# Designing a minibinder against a CinA domain protein

The target was the protein containing CinA domain protein from Alistipes putredinis, possibly a single domain of it.

Target sequence: MVAYSNESKSNLLGVDPETIACRGAVSEEVARQMAEGARRTAGADYAVATTGIAGPAGGTEQKPVGTVWMAVAGPHRTVTLLKQCGTDRGQIIDRASAFALALLRDEIERDAAGE

Starting binder: QEDEFEFSFVAVALKKENGKMILTIIKFYGPDKPKIIELTLMPDDKLKVEADGEYVFEGNKLKPVYKDDDSEDKKELYNWGSLLIKELKKLEKQ

In silico complex, binder last:
Amino acid sequence: MVAYSNESKSNLLGVDPETIACRGAVSEEVARQMAEGARRTAGADYAVATTGIAGPAGGTEQKPVGTVWMAVAGPHRTVTLLKQCGTDRGQIIDRASAFALALLRDEIERDAAGE
Amino acid sequence: QEDEFEFSFVAVALKKENGKMILTIIKFYGPDKPKIIELTLMPDDKLKVEADGEYVFEGNKLKPVYKDDDSEDKKELYNWGSLLIKELKKLEKQ
Repeated sequence: MVAYSNESKSNLLGVDPETIACRGAVSEEVARQMAEGARRTAGADYAVATTGIAGPAGGTEQKPVGTVWMAVAGPHRTVTLLKQCGTDRGQIIDRASAFALALLRDEIERDAAGE
Repeated sequence: QEDEFEFSFVAVALKKENGKMILTIIKFYGPDKPKIIELTLMPDDKLKVEADGEYVFEGNKLKPVYKDDDSEDKKELYNWGSLLIKELKKLEKQ
């Protein structure tokens, strides 16, 4: 059976299917696992991942449209961040990208400063 | 309607190799299959696509699959790469 995007996250990046079932695809732990999986499989120094609801549909009361979890996996730790990125799909994508890149930059700078 | 929608998943892995900054961008397009784009920062500060194809993981290895023509999703991935490169260039100047 070909799985939905949630199963693809599990197969491709090693995201635990039980995490998706318990926390939802848009969640802190899914974002963390996505970033760590991407860093591992690409053999990279850093990886950043986002999972969110860009709309126009798909939101809920607890996770409205614009809800984005993001994570940065580096050589020493993985950090996560939750942001509400607006209500317009284009704006949500642009803001989520900017927040995720800022988080990545902050982690790289922190590692360089803390040597 | 599902909590997860078209923007639900993008992963970008960053490595520096032979003086070049290489980004591997993985975008899931619904339930079908991921698309993978590699972007390289060129000396003239433009982004060049070094690999523009579709790959899947088979175990822990990337494997090419049927190429799909989806320029809207590539545009989103270029936007990601452009923002990332701009921010990372600030760090290189430190």

Every structure and outcome here reflects a computer's prediction of the interface, and none was measured in a lab.

## The first strand and its flanks

We begin with E6P/L14V/E72K. Carrying these, the binder was predicted to bind more strongly than the starting design. In the binder's loop, E6 had only grazed target R89, whereas P6 made backbone hydrogen bonds to target A54 and G55 and nestled against G55, A57 and G58. Binder V14 kept its backbone pairing, and K72 had no steady contact. Proline's rigidity may have helped, though it was not tested alone. This became the current lead.

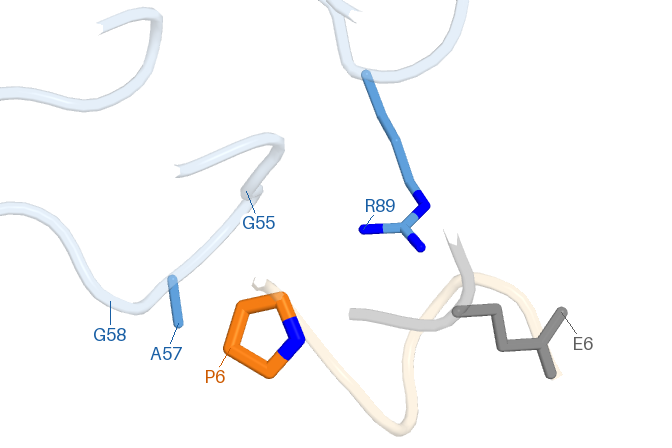
E6P near target G55, A57, G58 and R89, with the old side chain gray, the new one orange and target residues blue. Each close-up shows one of several predicted models, with close polar atoms joined by dashes; some don't hold up in repeat predictions, and the text doesn't count them.

F7L/A11P/F57M, placed in the current lead, shifted predicted binding sharply downward. No reliable bound arrangement emerged. Binder F7 had rested on target I53 and G58, and F57 on target N11. Binder position 11 lay within the strand that paired with the target, where proline, lacking a backbone NH, was a plausible disruptor.

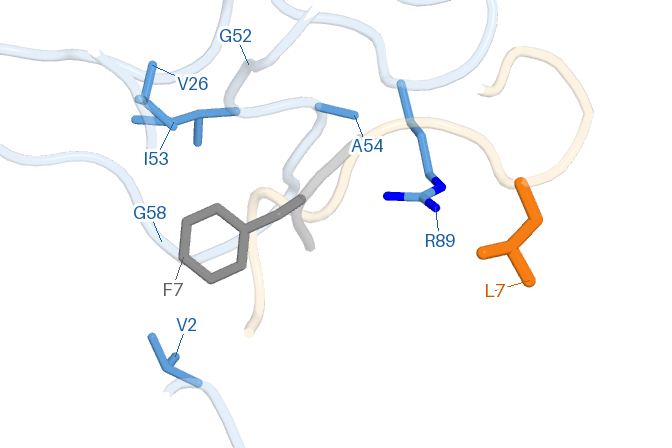
F7L, overlaid on the earlier pose, near target V26, I53 and G58.

Next came F7T/F9V/I26A, flagged as a possible affinity loss. The binder shifted, and its P6 lost the backbone bonds to the target loop. Binder T7 gave up the contacts with target I53 and G58, V9 moved to target L13, M34 and A49, and A26 no longer reached target L12. Shrinking these hydrophobic side chains together probably loosened the fit.

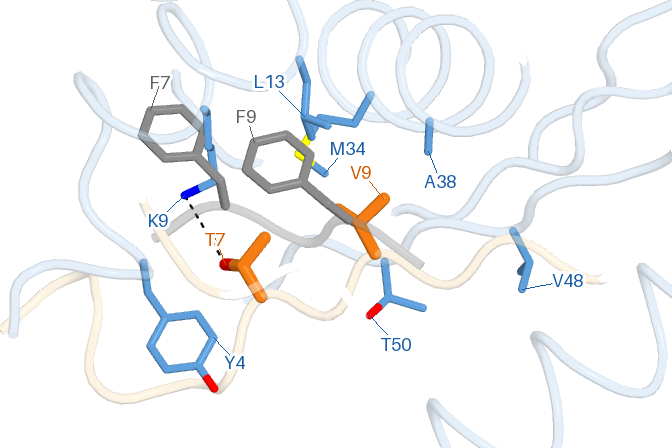
F9V and F7T near target Y4, K9, L13, M34 and T50.

With D3V/F28R, the binder was probably weaker than the current lead, as predicted. Its placement became uncertain. Binder D3 had made no steady contact, but F28, on the second strand, had lain against target S8 and K9. An arginine beside that lysine could have been repelled.

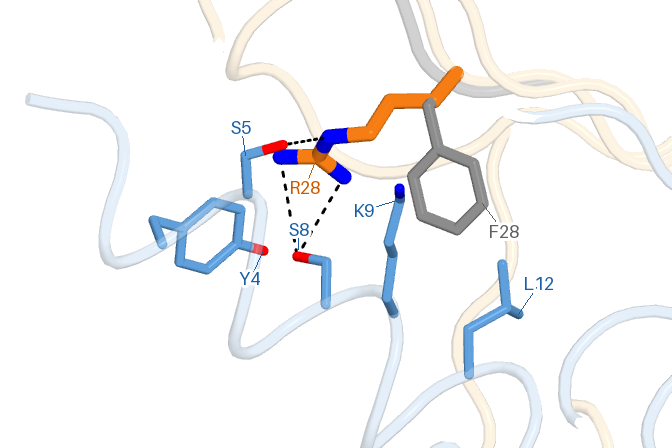
F28R near target S8, K9 and L12.

P6A/S8N moved predicted binding in the unfavorable direction. Binder A6 kept the backbone bond to target A54 but lost the one to G55, along with the contacts to A57 and G58. Binder N8 lost the backbone pairing that serine had made with target G52. Either change could have frayed this end of the strand.

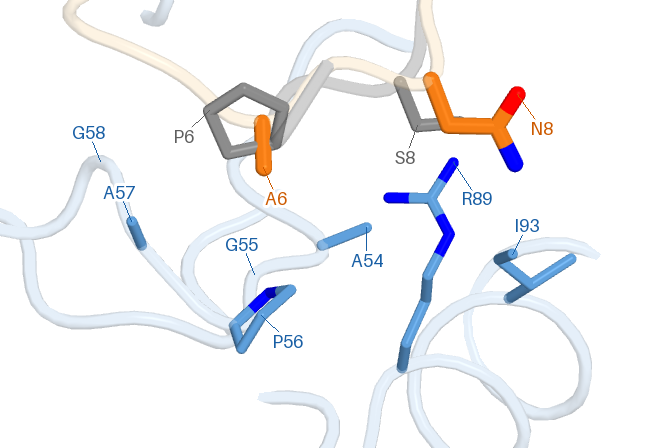
P6A and S8N near target A54, G55, A57, G58 and I93.

The flag on K15R/F28E/F57L was a possible drop in affinity. The prediction could not settle on a complex. Binder K15 had bonded to the backbone of target A42, and F57 had touched target N11. Both charges had now fared poorly at binder position 28, hinting that its hydrophobic ring mattered, though neither was tried alone.

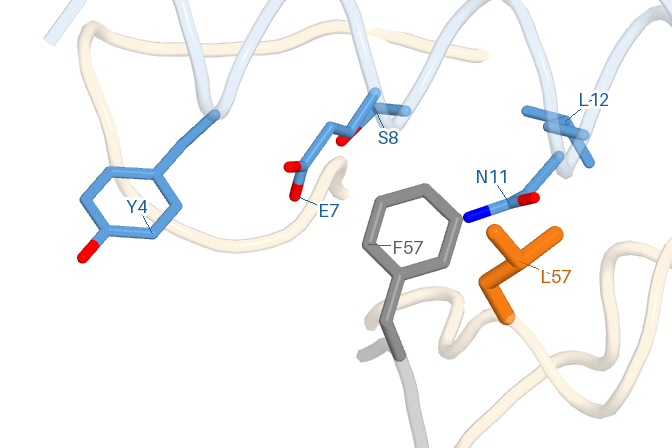
F57L, overlaid on the earlier pose, near target S8, N11 and L12.

## The start of the strand

Carrying F7Y/L91I, the binder was expected to hold the target more tightly. Binder Y7 preserved the aromatic contact with target I53 and G58. On the binder's helix, I91 still touched target R105 and E109 but no longer I108. These contacts did not explain the gain. Both changes entered the current lead.

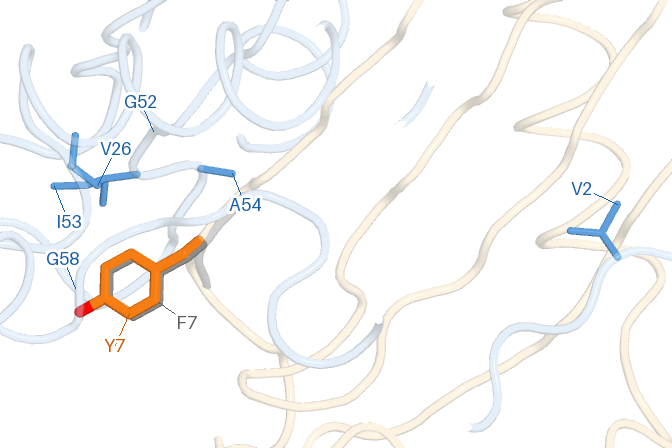
F7Y near target V26, I53 and G58.

S8F/F9D/V12A shifted computed binding favorably. Binder F8 kept the backbone pairing with target G52, added a bond to T50, and laid its ring against T50, I93 and A96. Binder F9 had leaned on target A25 and T51; D9 instead formed a salt bridge with target K9 and hydrogen bonds to T51 and the G52 backbone. Binder A12 lost its side-chain contact with target V48 but stayed paired to it.

A strand's neighboring side chains point opposite ways, so this one could apparently offer a ring to a hydrophobic patch and an acid to a polar one. All three changes were carried forward.

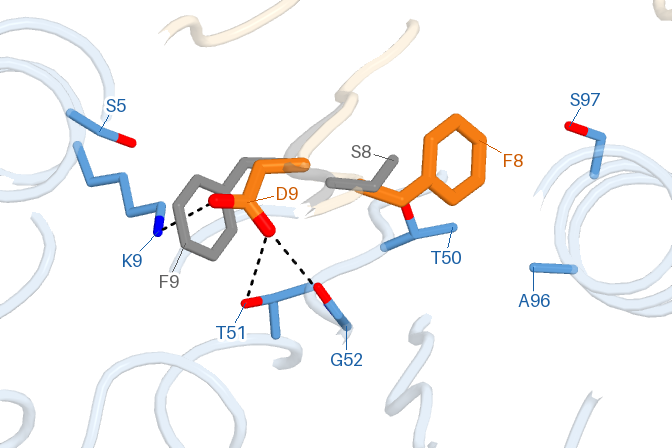
F9D and S8F near target K9, T50, T51, G52 and A96.

## The middle of the strand and the helix

A12D/K16I/L84W raised a flag for a possible large affinity loss. Binder D12 and I16 kept their backbone bonds, and W84 touched target L101 and L104 as leucine had. Farther off, binder F8 lost its hold on target T50. A charge beside hydrophobic target V48, or a bulky tryptophan on the helix, may have strained the fit.

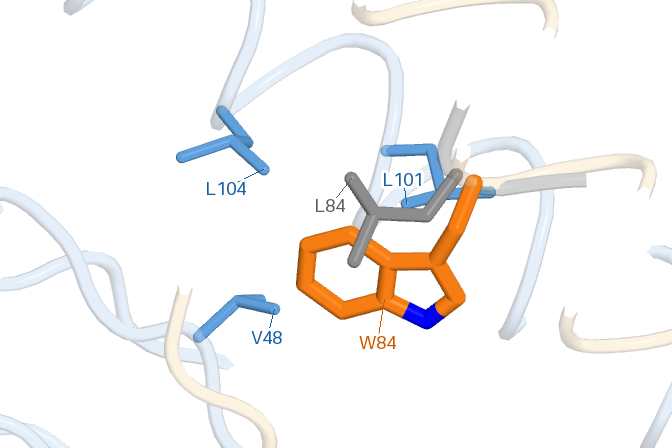
L84W near target V48, L101 and L104.

With A13F/D32V, the binder was predicted to be much weaker. Binder A13 had only brushed the target, while F13 pressed against target A42 and A47, and binder V14 and K16 lost their backbone bonds to target D45. Binder V32, like the aspartate, merely skimmed target Y4. The ring probably wedged the strands apart, so added contact came at a price.

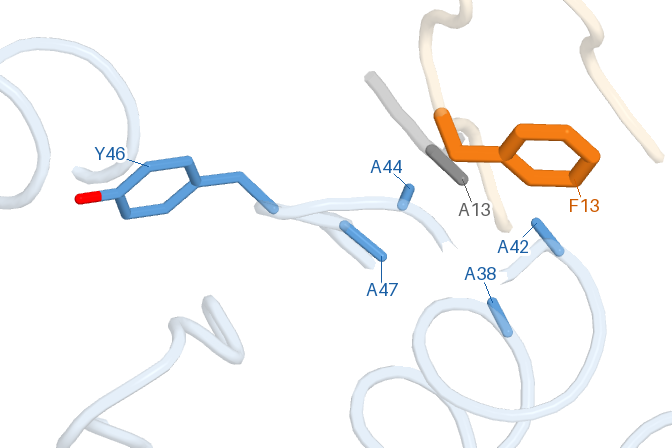
A13F near target A38, A42, A44, Y46 and A47.

E76F/L84I, both on the binder's helix, improved predicted binding. Binder E76 had made no steady contact, and F76 just reached target I93. Binder I84 kept target L101 but let go of L104, while neighboring L83 gained contact with L101. The helix may have settled better on this hydrophobic surface, though the contacts offered only thin support. This became the current lead.

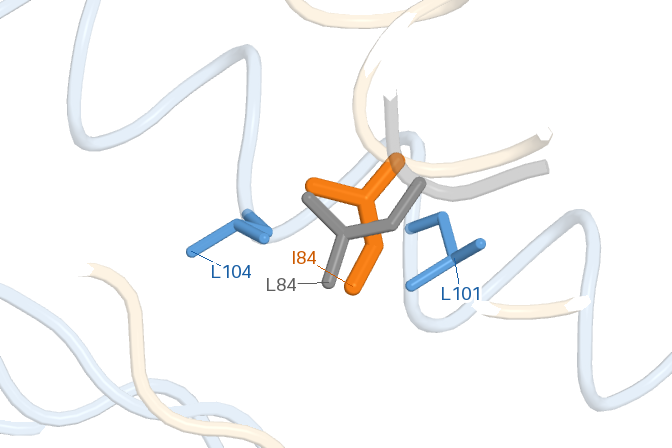
L84I near target L101 and L104.

For A12E/G30A/L62Q, the flag was a possible steep fall in affinity. Binder E12 brought a charge against target V48, and binder F8 and V10 each lost a hydrogen bond to target T50. Binder Q62 gave up leucine's contact with target L12, as did the unchanged F57, while A30 stayed marginal. Polar groups at these hydrophobic sites were plausible causes.

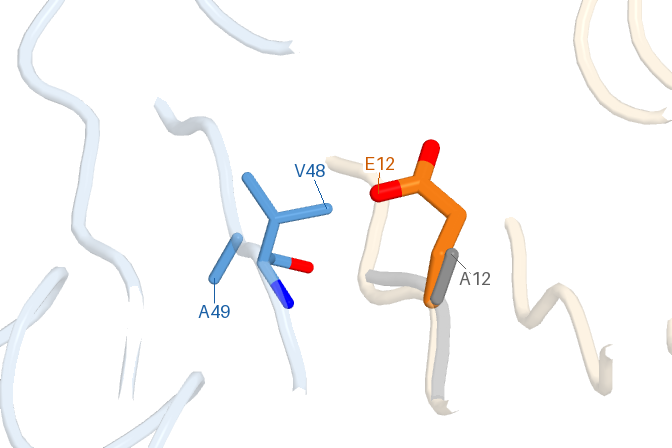
A12E near target V48 and A49.

Carrying A11N/E87Q, the binder was expected to be far weaker. Binder N11 went beyond alanine's light touch, bonding to the backbone of target M34 and contacting A38 and A49. Binder Q87 replaced the salt bridge to target R105 with a hydrogen bond. Burying an amide in a snug, largely nonpolar site could have been costly, as could losing the charge pair.

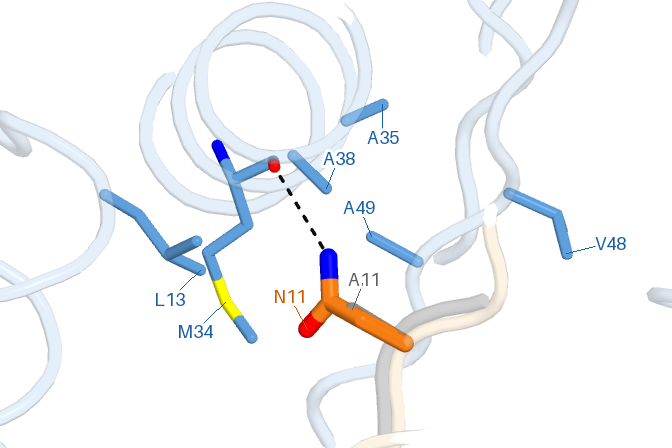
A11N near target L13, M34, A38 and A49.

## The rim of the interface

G30P/V65I left predicted binding about where it was. Binder G30, in a loop, had grazed target Y4 and S5, while P30 had no steady contact; neither residue at binder position 65 had one. Small gains nearby, such as binder P31 meeting target S5, brought no clear benefit, and the current lead stayed.

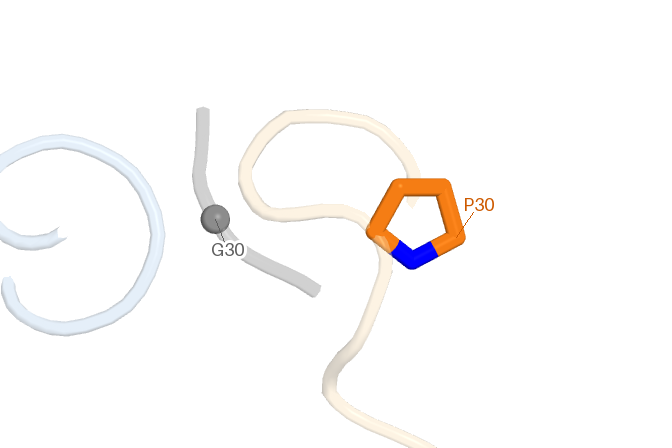
G30P, with no target residue close enough to draw.

F5N/F57A was flagged as possibly making no difference to affinity. Binder N5 kept the bond to target R89, which came from the backbone and so needed no ring. Binder A57 lost contact with target L12 at no evident cost, suggesting that the earlier losses involving position 57 owed more to the accompanying changes. Neither change was kept.

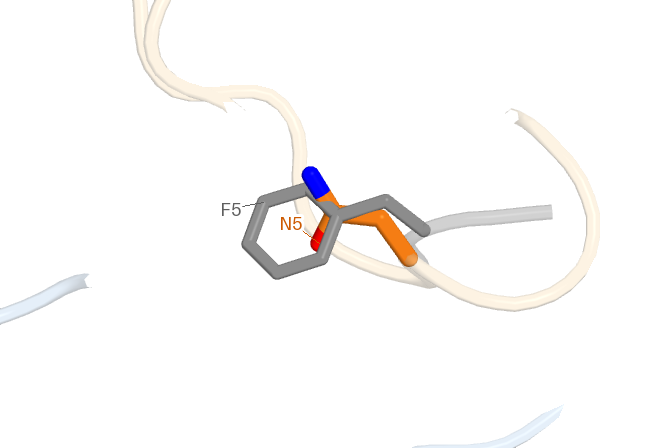
F5N, with no target residue near enough to show.

## The helix face and the strand beside it

With A12I/V14A/W80I, the binder was predicted to be far weaker than the current lead. Binder I12 added contact with target V48, and A14 stayed paired with target D45 and Y46. Binder I80 still touched target S97 and L101, but could not supply tryptophan's hydrogen bond to S97. That loss, or crowding at position 12, may have been responsible.

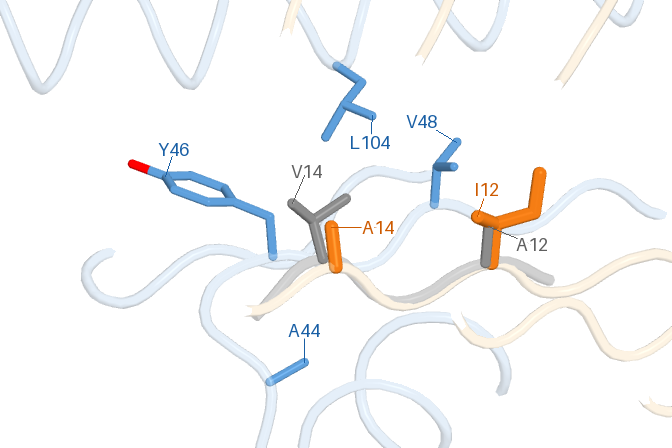
V14A and A12I near target A44, Y46, V48 and L104.

K90F/I91K shifted computed binding unfavorably. Binder F90 removed a positive charge near target R105 but found no steady contact. Binder K91 put that charge back beside R105 and lost isoleucine's contacts with target I108 and E109. The likely repulsion had simply moved, with less packing to offset it.

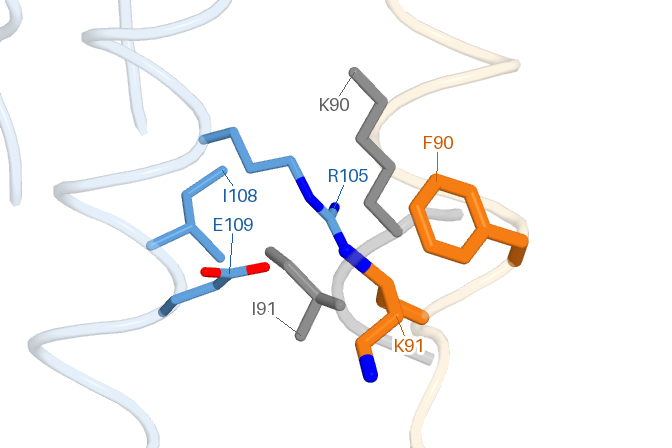
I91K and K90F near target R105, I108 and E109.

F8T/A12L/A13I drew a flag for a possible major affinity loss. Binder T8 kept its backbone bonds but lost the ring's contacts with target T50, I93 and A96. Binder L12 pressed on target V48, and I13 on target A38 and A42. The strand had probably lost bulk where it helped and gained it where room was short.

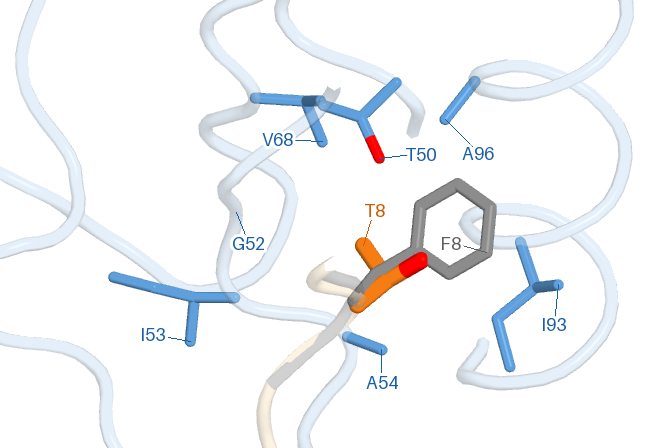
F8T near target T50, G52, A54, I93 and A96.

## What this target wants

The best design was the one that emerged from the E76F/L84I round, carrying E6P/F7Y/S8F/F9D/V12A/L14V/E72K/E76F/L84I/L91I. It was predicted to bind far better than the start, with a confidently modelled interface.

Final binder: QEDEFPYFDVAAAVKKENGKMILTIIKFYGPDKPKIIELTLMPDDKLKVEADGEYVFEGNKLKPVYKDDDSKDKKFLYNWGSLIIKELKKIEKQ

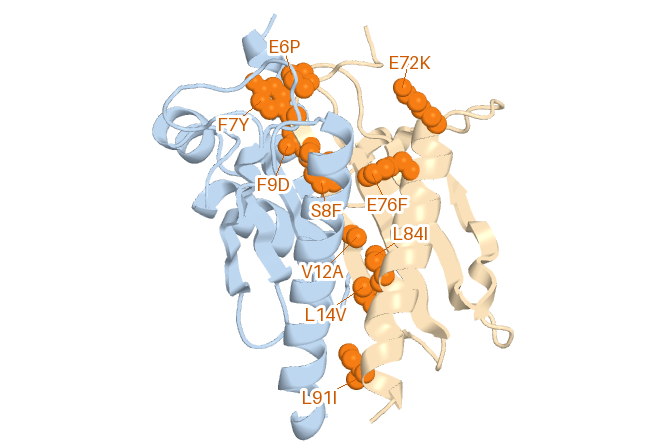
The final complex, with the target pale blue, the binder pale orange and side chains that differ from the start as orange spheres.

The predictions favored a binder strand paired, backbone to backbone, with the target stretch from D45 to G55. Since changes always came in groups, the side-chain preferences were inferences. They pointed to proline at binder position 6 against the target loop, an aromatic at 7 on target I53, another at 8 on target I93 and A96, and aspartate at 9 facing target K9 and T51. Binder positions 11 to 13 did best as alanines; every round that replaced one of those alanines fared far worse.

On the flanks, the predictions favored keeping hydrophobic binder I26, F28 and L62 around target L12. Along the binder's helix, they favored W80 bonded to target S97, aliphatic residues at 83 and 84 on target L101, E87 paired with target R105, and a hydrophobic residue at 91. Binder positions 5, 30, 57 and 65 looked more forgiving.

The features to avoid were proline, bulk or polar groups in the middle of the binder's strand, charge at its position 28, and lysine at its position 91 beside target R105.